Designing a nanobody against the pilus assembly protein PilZ

The target is pilus assembly protein PilZ from Bacillaceae: MLKIGDVIILEHFYADSYGSYKCKLVEKRGSDLYIDYPLNIETGKNVYLLEGTLLKAVFTGEGGSRFQFSTEVKGRAKESIPMLVLAGPALDSLVKVQRRQYVRVETPIDVAVLSVESGKPLFTAVTEDFSAGGAALLAASKESLHAGMELECLLVFPMQGGEYKYKKVKSRVIRIQEAMPGINKISIQFIGTNGIDRQLFLRFCFDRQLDQKKKGLLIHG

The starting binder is this nanobody, numbered sequentially along its chain: EVQLVESGGGLVQAGGFLRLSCELRGSTSSNYAMAWFRQAPGKEREFVAGMLDKTYYNEFVKGRFTISRDNAKSTVYLQMSSLKPEDTAIYFCARGSPYLSEFSDERLDYWGRGTQVTVSS

A model of the two together, with the target as the first chain:
């Protein structure tokens, strides 16, 4: 149940753009939610969200589980403070957000990132971590990327026995963070992975996890 | 090349009026979002008013400021009334995509150099 004072994360995709904002629930009136003015999570600055903007809202419930629902900016209100008015969740529309379904391994995999539209190479990267559901890529910070952008990634898997497997997978950029000067960490989610490729990704992660445990190199997992 | 040129700033007493103008040069289309932002000394630049499918106003200025557009002159105006010392700032005109979902520094493509507004108490 969403409560007064809860932190709500708002996300949107609009015309190939992604935004992520933080706010607090100030009041409920009927089915409407009144929030303080949202802050862009990456910049920390206030933003002026437009009426009619469609958003995904995510919050943490009392048991520590995360929930999401679709919402819309309905308008603004001013009483004791300026507030934004959101549509509350429709009946039975709350969706529990699953934690990671797949184990992640910290392992470098070479990646060639391609344009979905043209198939042309955009840049190369290496993974910081990898799972059957996505990866964190390390790449030069001059790349023109944004959250919500779709990419095609050509992954180069070093398999046991010295063989390499090459797999192309469609992905969506989830967030971009500076890892160090000149290097960005790009979190991606795989989309549309077929069953054969998913099994390959799972086996790769399993093999790497076992190898790392035998060597005592990784504790996170 | 799109250029934005602000004018109309100056010194005015509290309670006074000013009209800021923003002339668009190098554009052949009227299909774009326009906005005014301001930056007071020591503060971050903040949204004031915007024009897209309709007009939008920051709460600080609602009822006192009016944004308008004259497409024949390729000019956007900010009519400022009931001015307060807190309105003292450099005012910037900005332009963005007609498909904006927010007014923020990161979403606007073109910026003018700004015009100073000073409101004396």
């Amino acid at each position: 149940m969403l409560k007064i004072g809860d932190v709500i994360i708002l996300e949107h995709f609009y015309a190939d753009s992604y935004g992520s904002y933080k706010c607090k629930l100030v009041e409920k009136r009927g089915s409407d939610l009144y929030i303080d003015y949202p802050l862009n999570i990456e910049t920390g600055k206030n933003v002026y969200l437009l009426e009619g903007t469609l958003l995904k809202a995510v919050f943490t419930g009392e048991g520590g589980s995360r929930f999401q629902f679709s919402t819309e900016v309905k308008g603004r209100a001013k009483e004791s403070i300026p507030m934004l008015v959101l549509a509350g969740p429709a009946l039975d529309s709350l969706v529990k957000v699953q934690r990671r379904q797949y184990v992640r391994v910290e392992t470098p995999i070479d990646v060639a990132v391609l344009s979905v539209e043209s198939g042309k190479p955009l840049f190369t990267a290496v993974t910081e971590d990898f799972s059957a559901g996505g990866a964190a890529l390390l790449a030069a910070s001059k790349e023109s990327l944004h959250a919500g952008m779709e990419l095609e990634c050509l992954l180069v898997f070093p398999m046991q026995g010295g063989e390499y497997k090459y797999k192309k997978v469609k992905s969506r950029v989830i967030r971009i963070q500076e890892a160090m000067p000149g290097i960005n960490k790009i979190s991606i989610q795989f989309i549309g992975t077929n069953g054969i490729d998913r099994q390959l990704f799972l086996r790769f992660c399993f093999d790497r996890q076992l190898d790392q445990k035998k060597k005592g190199l990784l504790i996170h997992g | 090349e799109v250029q934005l040129v602000e004018s109309g700033g100056g010194l005015v007493q509290a309670g006074g009026f000013l009209r800021l103008s923003c002339e668009l040069r190098g554009s052949t289309s009227s299909n774009y979002a326009m906005a005014w932002f301001r930056q007071a000394p020591g503060k971050e630049r903040e949204f004031v008013a915007g024009m897209l499918d309709k007009t939008y106003y920051n709460e600080f200025v609602k009822g006192r400021f009016t944004i308008s557009r004259d497409n024949a002159k390729s000019t956007v105006y900010l009519q400022m009334s009931s001015l307060k010392p807190e309105d003292t700032a450099i005012y910037f005109c900005a332009r963005g995509s007609p498909y904006l979902s927010e007014f923020s520094d990161e979403r606007l493509d073109y910026w003018g150099r700004g015009t100073q507004v000073t409101v004396s108490s």

All structures and outcomes here are computational predictions, judged at the binding interface, and none is measured.

1. The binder's Tyr56, in CDR2, rests against the target's Tyr48 and Leu50. What does p.Tyr56Trp do?

Prediction: The design scores below the starting binder, which remains the baseline, the best design so far. The model finds no reliable placement for the variant, so there are no new contacts to read. Tryptophan's double ring may be too large for the space that tyrosine fills.

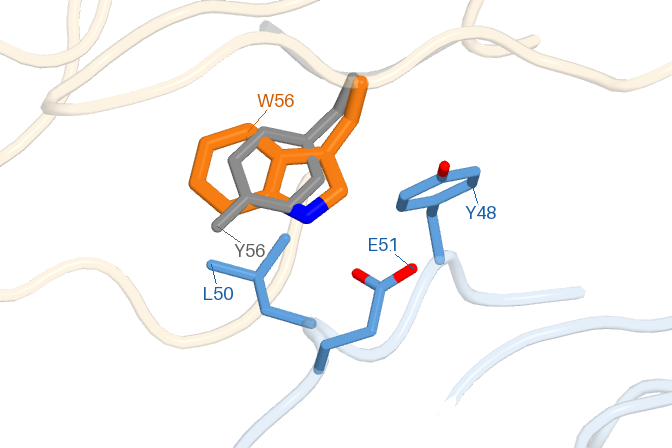
The p.Tyr56Trp variant laid onto the earlier pose, with the old side chain gray, the new one orange and target Tyr48, Leu50 and Glu51 blue. The close-ups each come from a single predicted structure, whose polar contacts are dashed; the text follows the consensus of the predictions, so the two can differ.

2. What if p.Tyr56Lys puts a flexible, positively charged side chain in place of that same ring beside target Tyr48 and Leu50?

Prediction: By the model, this design is less likely to bind, and Tyr56 stays. Again the docking is uncertain. Since neither a larger ring nor a charged chain substitutes, the patch probably suits an uncharged side chain of about tyrosine's size.

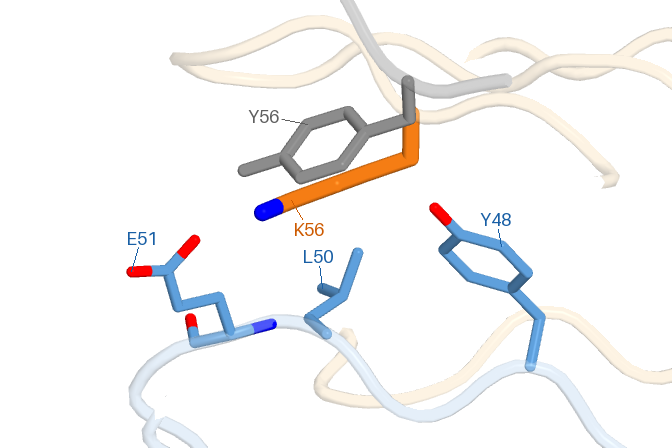
The p.Tyr56Lys swap with target Tyr48, Leu50 and Glu51.

3. In CDR3, binder Glu102 hydrogen-bonds to target Tyr21 and lies against both that residue and Leu49. How does p.Glu102Phe fare?

Prediction: It scores about level with the baseline and is not kept. The nanobody docks differently, with Phe102 making no consistent contact with the target. The tie therefore says little about how a ring would fit the original site.

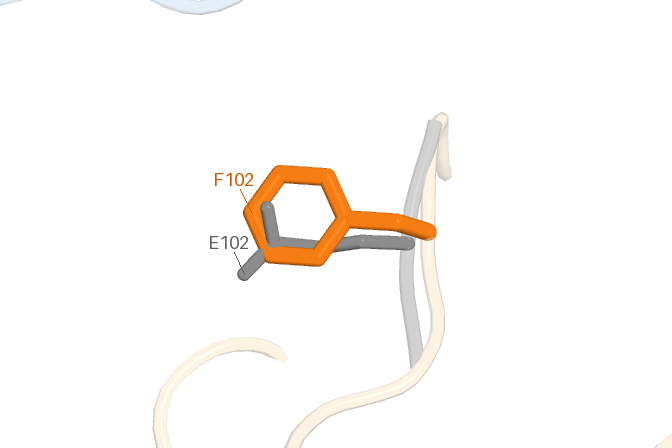
The p.Glu102Phe swap, with the old binder laid onto the new pose and no target residue near enough to draw.

4. Binder Arg107, in CDR3, forms a hydrogen bond to the backbone of target Tyr18. What follows from p.Arg107Ala?

Prediction: The swap is predicted to diminish binding, so arginine is retained. No dependable complex emerges. Alanine has neither arginine's reach nor its side-chain hydrogen-bond donors, and losing the link to the target backbone is a plausible cause.

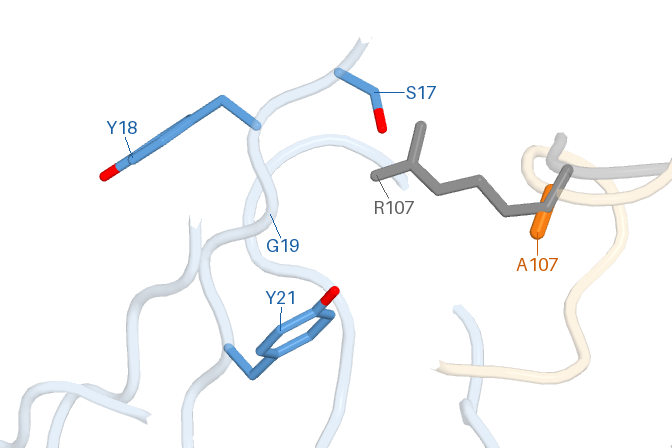
The p.Arg107Ala swap with target Ser17, Tyr18, Gly19 and Tyr21.

5. Binder Phe103, in CDR3, shares a backbone-to-backbone hydrogen bond with target Tyr48 and packs against Tyr48 and Leu50. What is the effect of p.Phe103Val?

Prediction: This design falls below the baseline and is set aside. The model cannot place it with confidence. Valine is hydrophobic too, but it is probably too short to cover the surface that the phenyl ring spans.

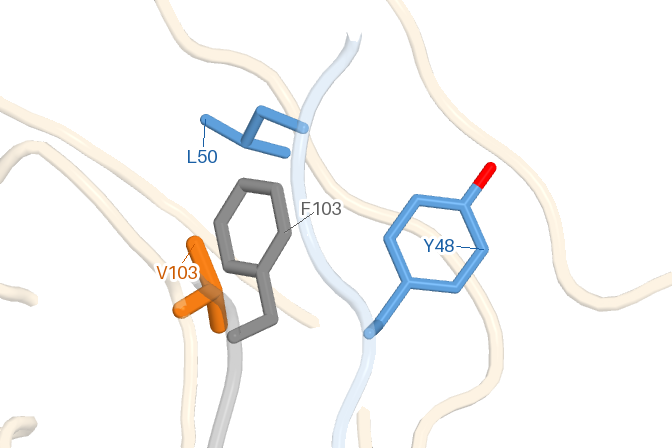
The p.Phe103Val variant laid onto the earlier pose, with target Tyr48 and Leu50.

6. Binder Glu59, in CDR2, sits against target Lys78. What happens with p.Glu59Tyr?

Prediction: The swap is predicted to boost binding, and this design becomes the baseline. Tyr59 still meets target Lys78 and also reaches Tyr37 and Pro82. Aromatic rings pack well against other rings, including proline's, so the broader contact likely outweighs any attraction between glutamate and lysine.

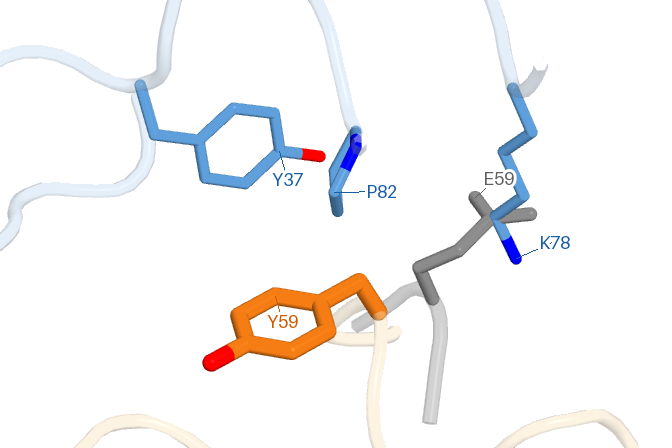
The p.Glu59Tyr swap with target Tyr37, Lys78 and Pro82.

7. Binder Ser101, in CDR3, touches and hydrogen-bonds to target His12, while its backbone bonds to Thr53 and the backbone of Leu50. How does p.Ser101Tyr compare?

Prediction: The design is more likely to bind, by the model, and Tyr101 is carried forward. The backbone bonds persist. The hydrogen bond to target His12 goes, but the tyrosine lies against His12, Tyr14 and Thr53, suggesting that covering this surface is worth more than serine's polar contact.

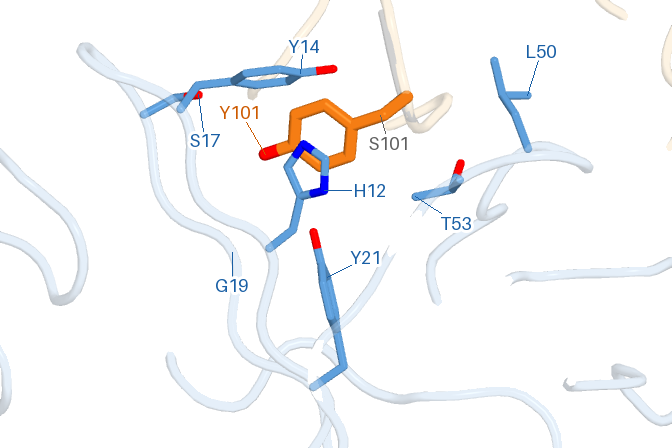
The p.Ser101Tyr swap with target residues including His12, Tyr14, Leu50 and Thr53.

8. With binder Tyr101 now against target His12, Tyr14 and Thr53, what does p.Tyr101Asp bring?

Prediction: Modelled binding diminishes, and the baseline keeps Tyr101. Asp101 holds the backbone bonds, touches target His12 and Tyr14, and restores a hydrogen bond to His12. However, packing against target Thr53 is lost, as is binder Glu102's contact with target Val47. As with serine, a small polar group seems a poor trade for a broad ring.

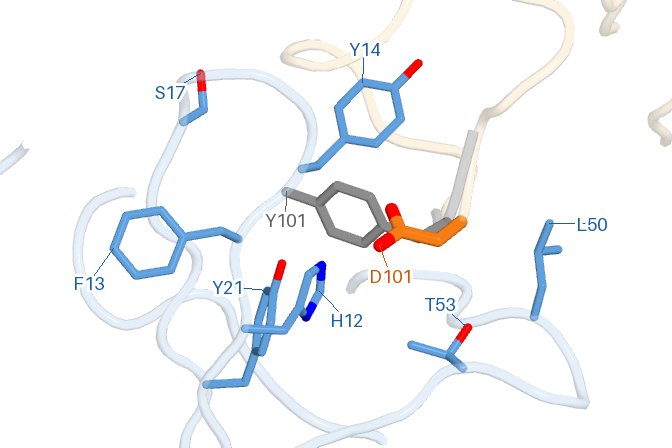
The p.Tyr101Asp swap with target residues including His12, Tyr14, Leu50 and Thr53.

9. Binder Asn58, in CDR2, only grazes target Tyr37 and Tyr48. Where does p.Asn58Met leave the design?

Prediction: Expected binding is essentially unchanged, so Asn58 stays. Methionine packs more fully against both target tyrosines. The contacts do not explain why this brings no gain.

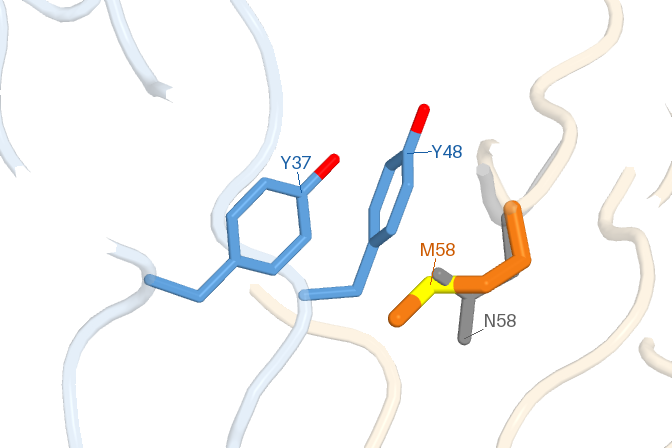
The p.Asn58Met swap with target Tyr37 and Tyr48.

10. Binder Leu100, in CDR3, makes only glancing contact with target Leu50. What comes of p.Leu100Ile?

Prediction: The two designs score alike, and the baseline stands. Ile100 brushes target Leu50 just as lightly. Moving the branch point of an equally sized hydrophobic side chain apparently changes little at the interface.

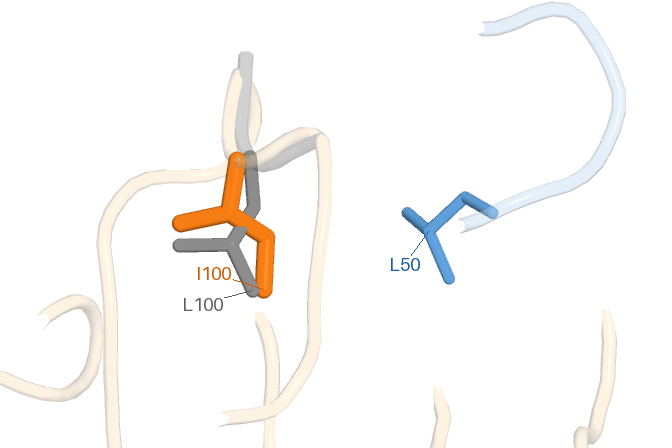
The p.Leu100Ile swap with target Leu50.

11. Binder Tyr57, in CDR2, uses its backbone to hydrogen-bond with target Tyr48. What does the model make of p.Tyr57Trp?

Prediction: The design scores far below the baseline and is dropped. Trp57 keeps the backbone bond, and the only loss elsewhere is a close approach between binder Lys62 and target Lys78, like charges whose separation should if anything help. These contacts leave the large decline unexplained.

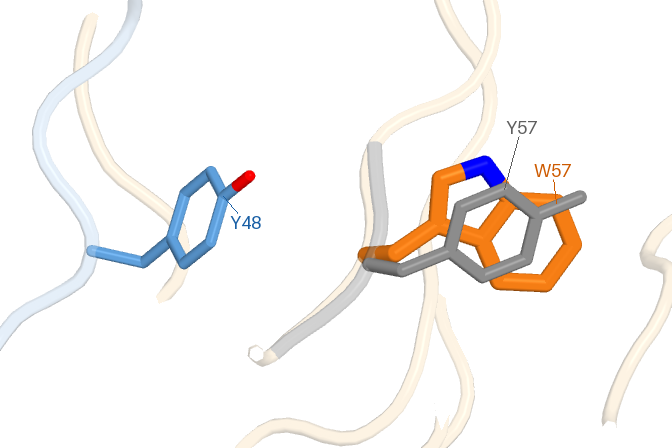
The p.Tyr57Trp swap with target Tyr48.

12. In the current baseline, binder Glu102 hydrogen-bonds to target Tyr21 and lies against Tyr21, Val47 and Leu49. What does p.Glu102Val do?

Prediction: Binding is predicted to get a large boost, making this the new baseline. Val102 nestles against target Val47, Tyr48 and Leu49. Next door, binder Tyr101 takes over the hydrogen bond to target Tyr21 and gains packing against Tyr21 and Leu49. A compact nonpolar residue probably avoids the cost of burying a charge and leaves room for its neighbor's ring. The bulkier phenylalanine, tried before Tyr101 is present, gives no such gain.

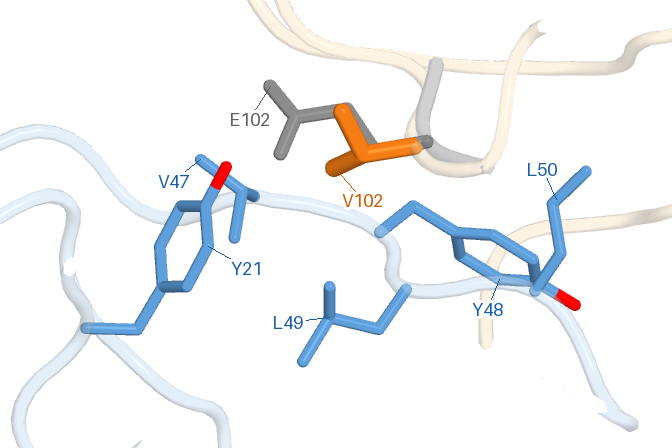
The p.Glu102Val swap with target Tyr21, Val47, Tyr48, Leu49 and Leu50.

13. Binder Lys54, in CDR2, forms a salt bridge with target Glu51. How does p.Lys54Arg turn out?

Prediction: By the model, the design is about as likely to bind as the baseline, which keeps lysine. Arg54 retains the positive charge but scarcely reaches target Glu51. Losing the bridge at no clear cost suggests that it contributes little.

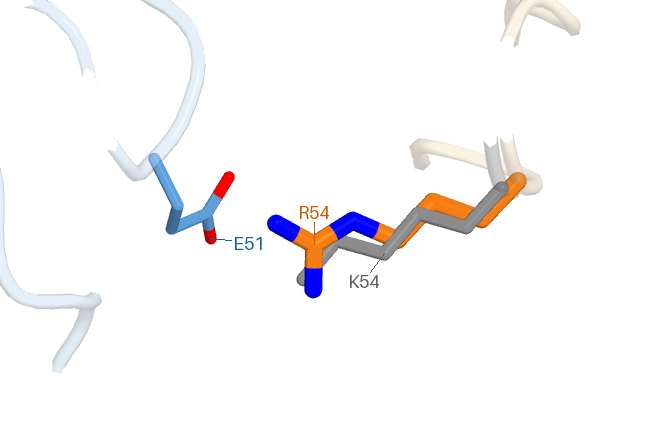
The p.Lys54Arg swap with target Glu51.

14. Binder Leu100 still only skims target Leu50. What does p.Leu100Ile do now that the binder carries Val102?

Prediction: Once more the design scores level with the baseline, and leucine remains. Ile100 has the same faint contact with target Leu50, so the nearby change does not seem to alter this position's role.

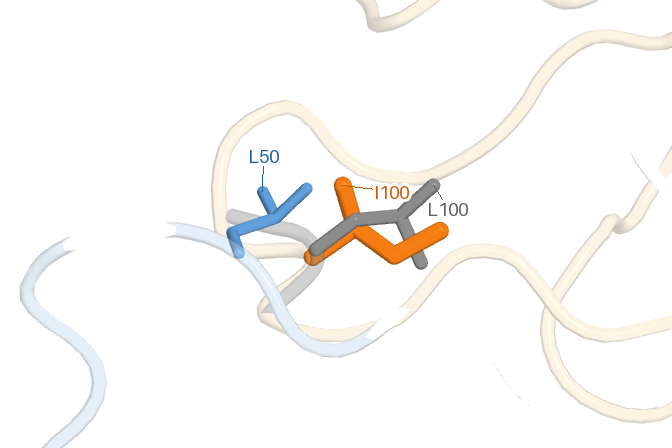
The p.Leu100Ile swap beside target Leu50.

15. What if that lightly touching leucine near target Leu50 becomes a large aromatic residue, through p.Leu100Trp?

Prediction: The design is far less likely to bind, by the model, and is discarded. No trustworthy binding arrangement is found. Because isoleucine is tolerated, size is the likely problem: tryptophan may crowd the interface or distort CDR3.

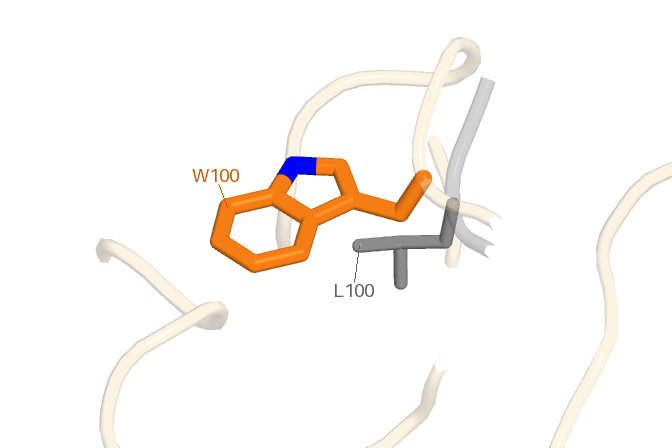
The p.Leu100Trp swap, with no target residue near enough to draw.

16. Binder Phe103 covers target Tyr48 and Leu50 and pairs its backbone with that of Tyr48. What results from p.Phe103Trp?

Prediction: The swap is expected to diminish binding, so Phe103 stays. Trp103 makes the same contacts, but binder Tyr57 loses its backbone hydrogen bond to target Tyr48. The larger ring may disturb the fit around this tyrosine, which both CDR2 and CDR3 grip. With valine also scoring lower, phenylalanine looks well matched in size.

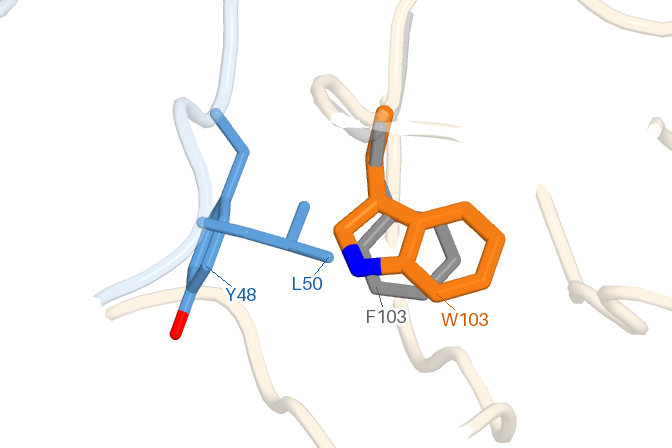
The p.Phe103Trp swap with target Tyr48 and Leu50.

17. Binder Ser104, in CDR3, rests on target Val47. How does p.Ser104Tyr fare?

Prediction: It scores below the baseline and is not adopted. Tyr104 touches target Asn40, Lys45 and Val47 and hydrogen-bonds to Thr43, while binder Glu106 loses its hydrogen bond to target Asn40. The ring may displace an interaction worth more than those it adds.

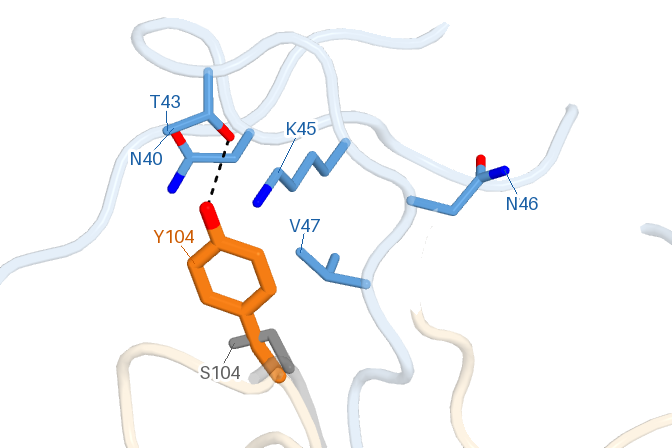
The p.Ser104Tyr swap with target Asn40, Thr43, Lys45, Asn46 and Val47.

The best design overall combines p.Glu59Tyr, p.Ser101Tyr and p.Glu102Val. It scores far above the starting nanobody, and its interface is predicted with confidence.

Its sequence is: EVQLVESGGGLVQAGGFLRLSCELRGSTSSNYAMAWFRQAPGKEREFVAGMLDKTYYNYFVKGRFTISRDNAKSTVYLQMSSLKPEDTAIYFCARGSPYLYVFSDERLDYWGRGTQVTVSS

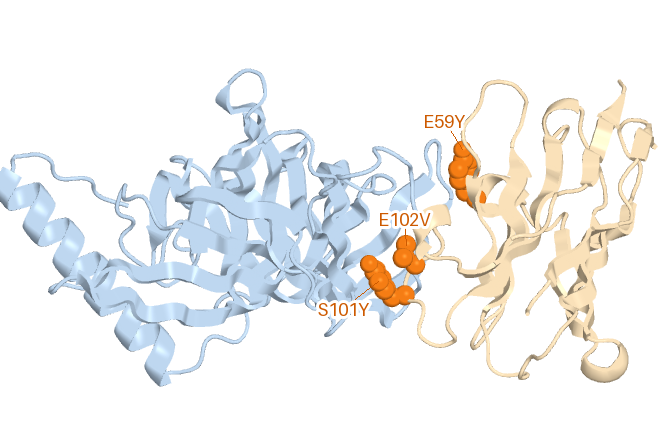
The whole final complex, with the target pale blue, the binder pale orange and the side chains that differ from the start as orange spheres.

What does this target want from a binder? The predictions favor a close fit around the target's largely hydrophobic loop from Val47 to Leu50. Binder residues 101 and 103 pair their backbones with this loop, and a compact, nonpolar valine at 102 lies against it. Target Tyr48 is central, contacted by binder Phe47, Tyr56 and Phe103 and hydrogen-bonded to the backbone of Tyr57. Among the residues tried, the model prefers tyrosine at 56 and 57 and phenylalanine at 103.

Around that core, the predictions favor aromatic rings at binder positions 59 and 101. In the final complex, Tyr59 meets target Tyr37 and Pro82, while Tyr101 spans target His12, Tyr21, Leu49 and Thr53. Polar links complete the site: binder Arg107 bonds to target Ser17 and Tyr18, and a small serine at 104 appears to leave binder Glu106 free to reach target Asn40. Binder Glu44 and Asp105 form salt bridges with target Lys45, though no swap tests their worth.

The predictions argue against tryptophan at binder positions 56, 57, 100 and 103, tyrosine at 104, and the charged residues lysine at 56, aspartate at 101 and glutamate at 102. They also disfavor shrinking Phe103 or Arg107. Added contacts alone do not ensure better predicted binding, and even a position that hardly meets the target can be sensitive to a larger side chain.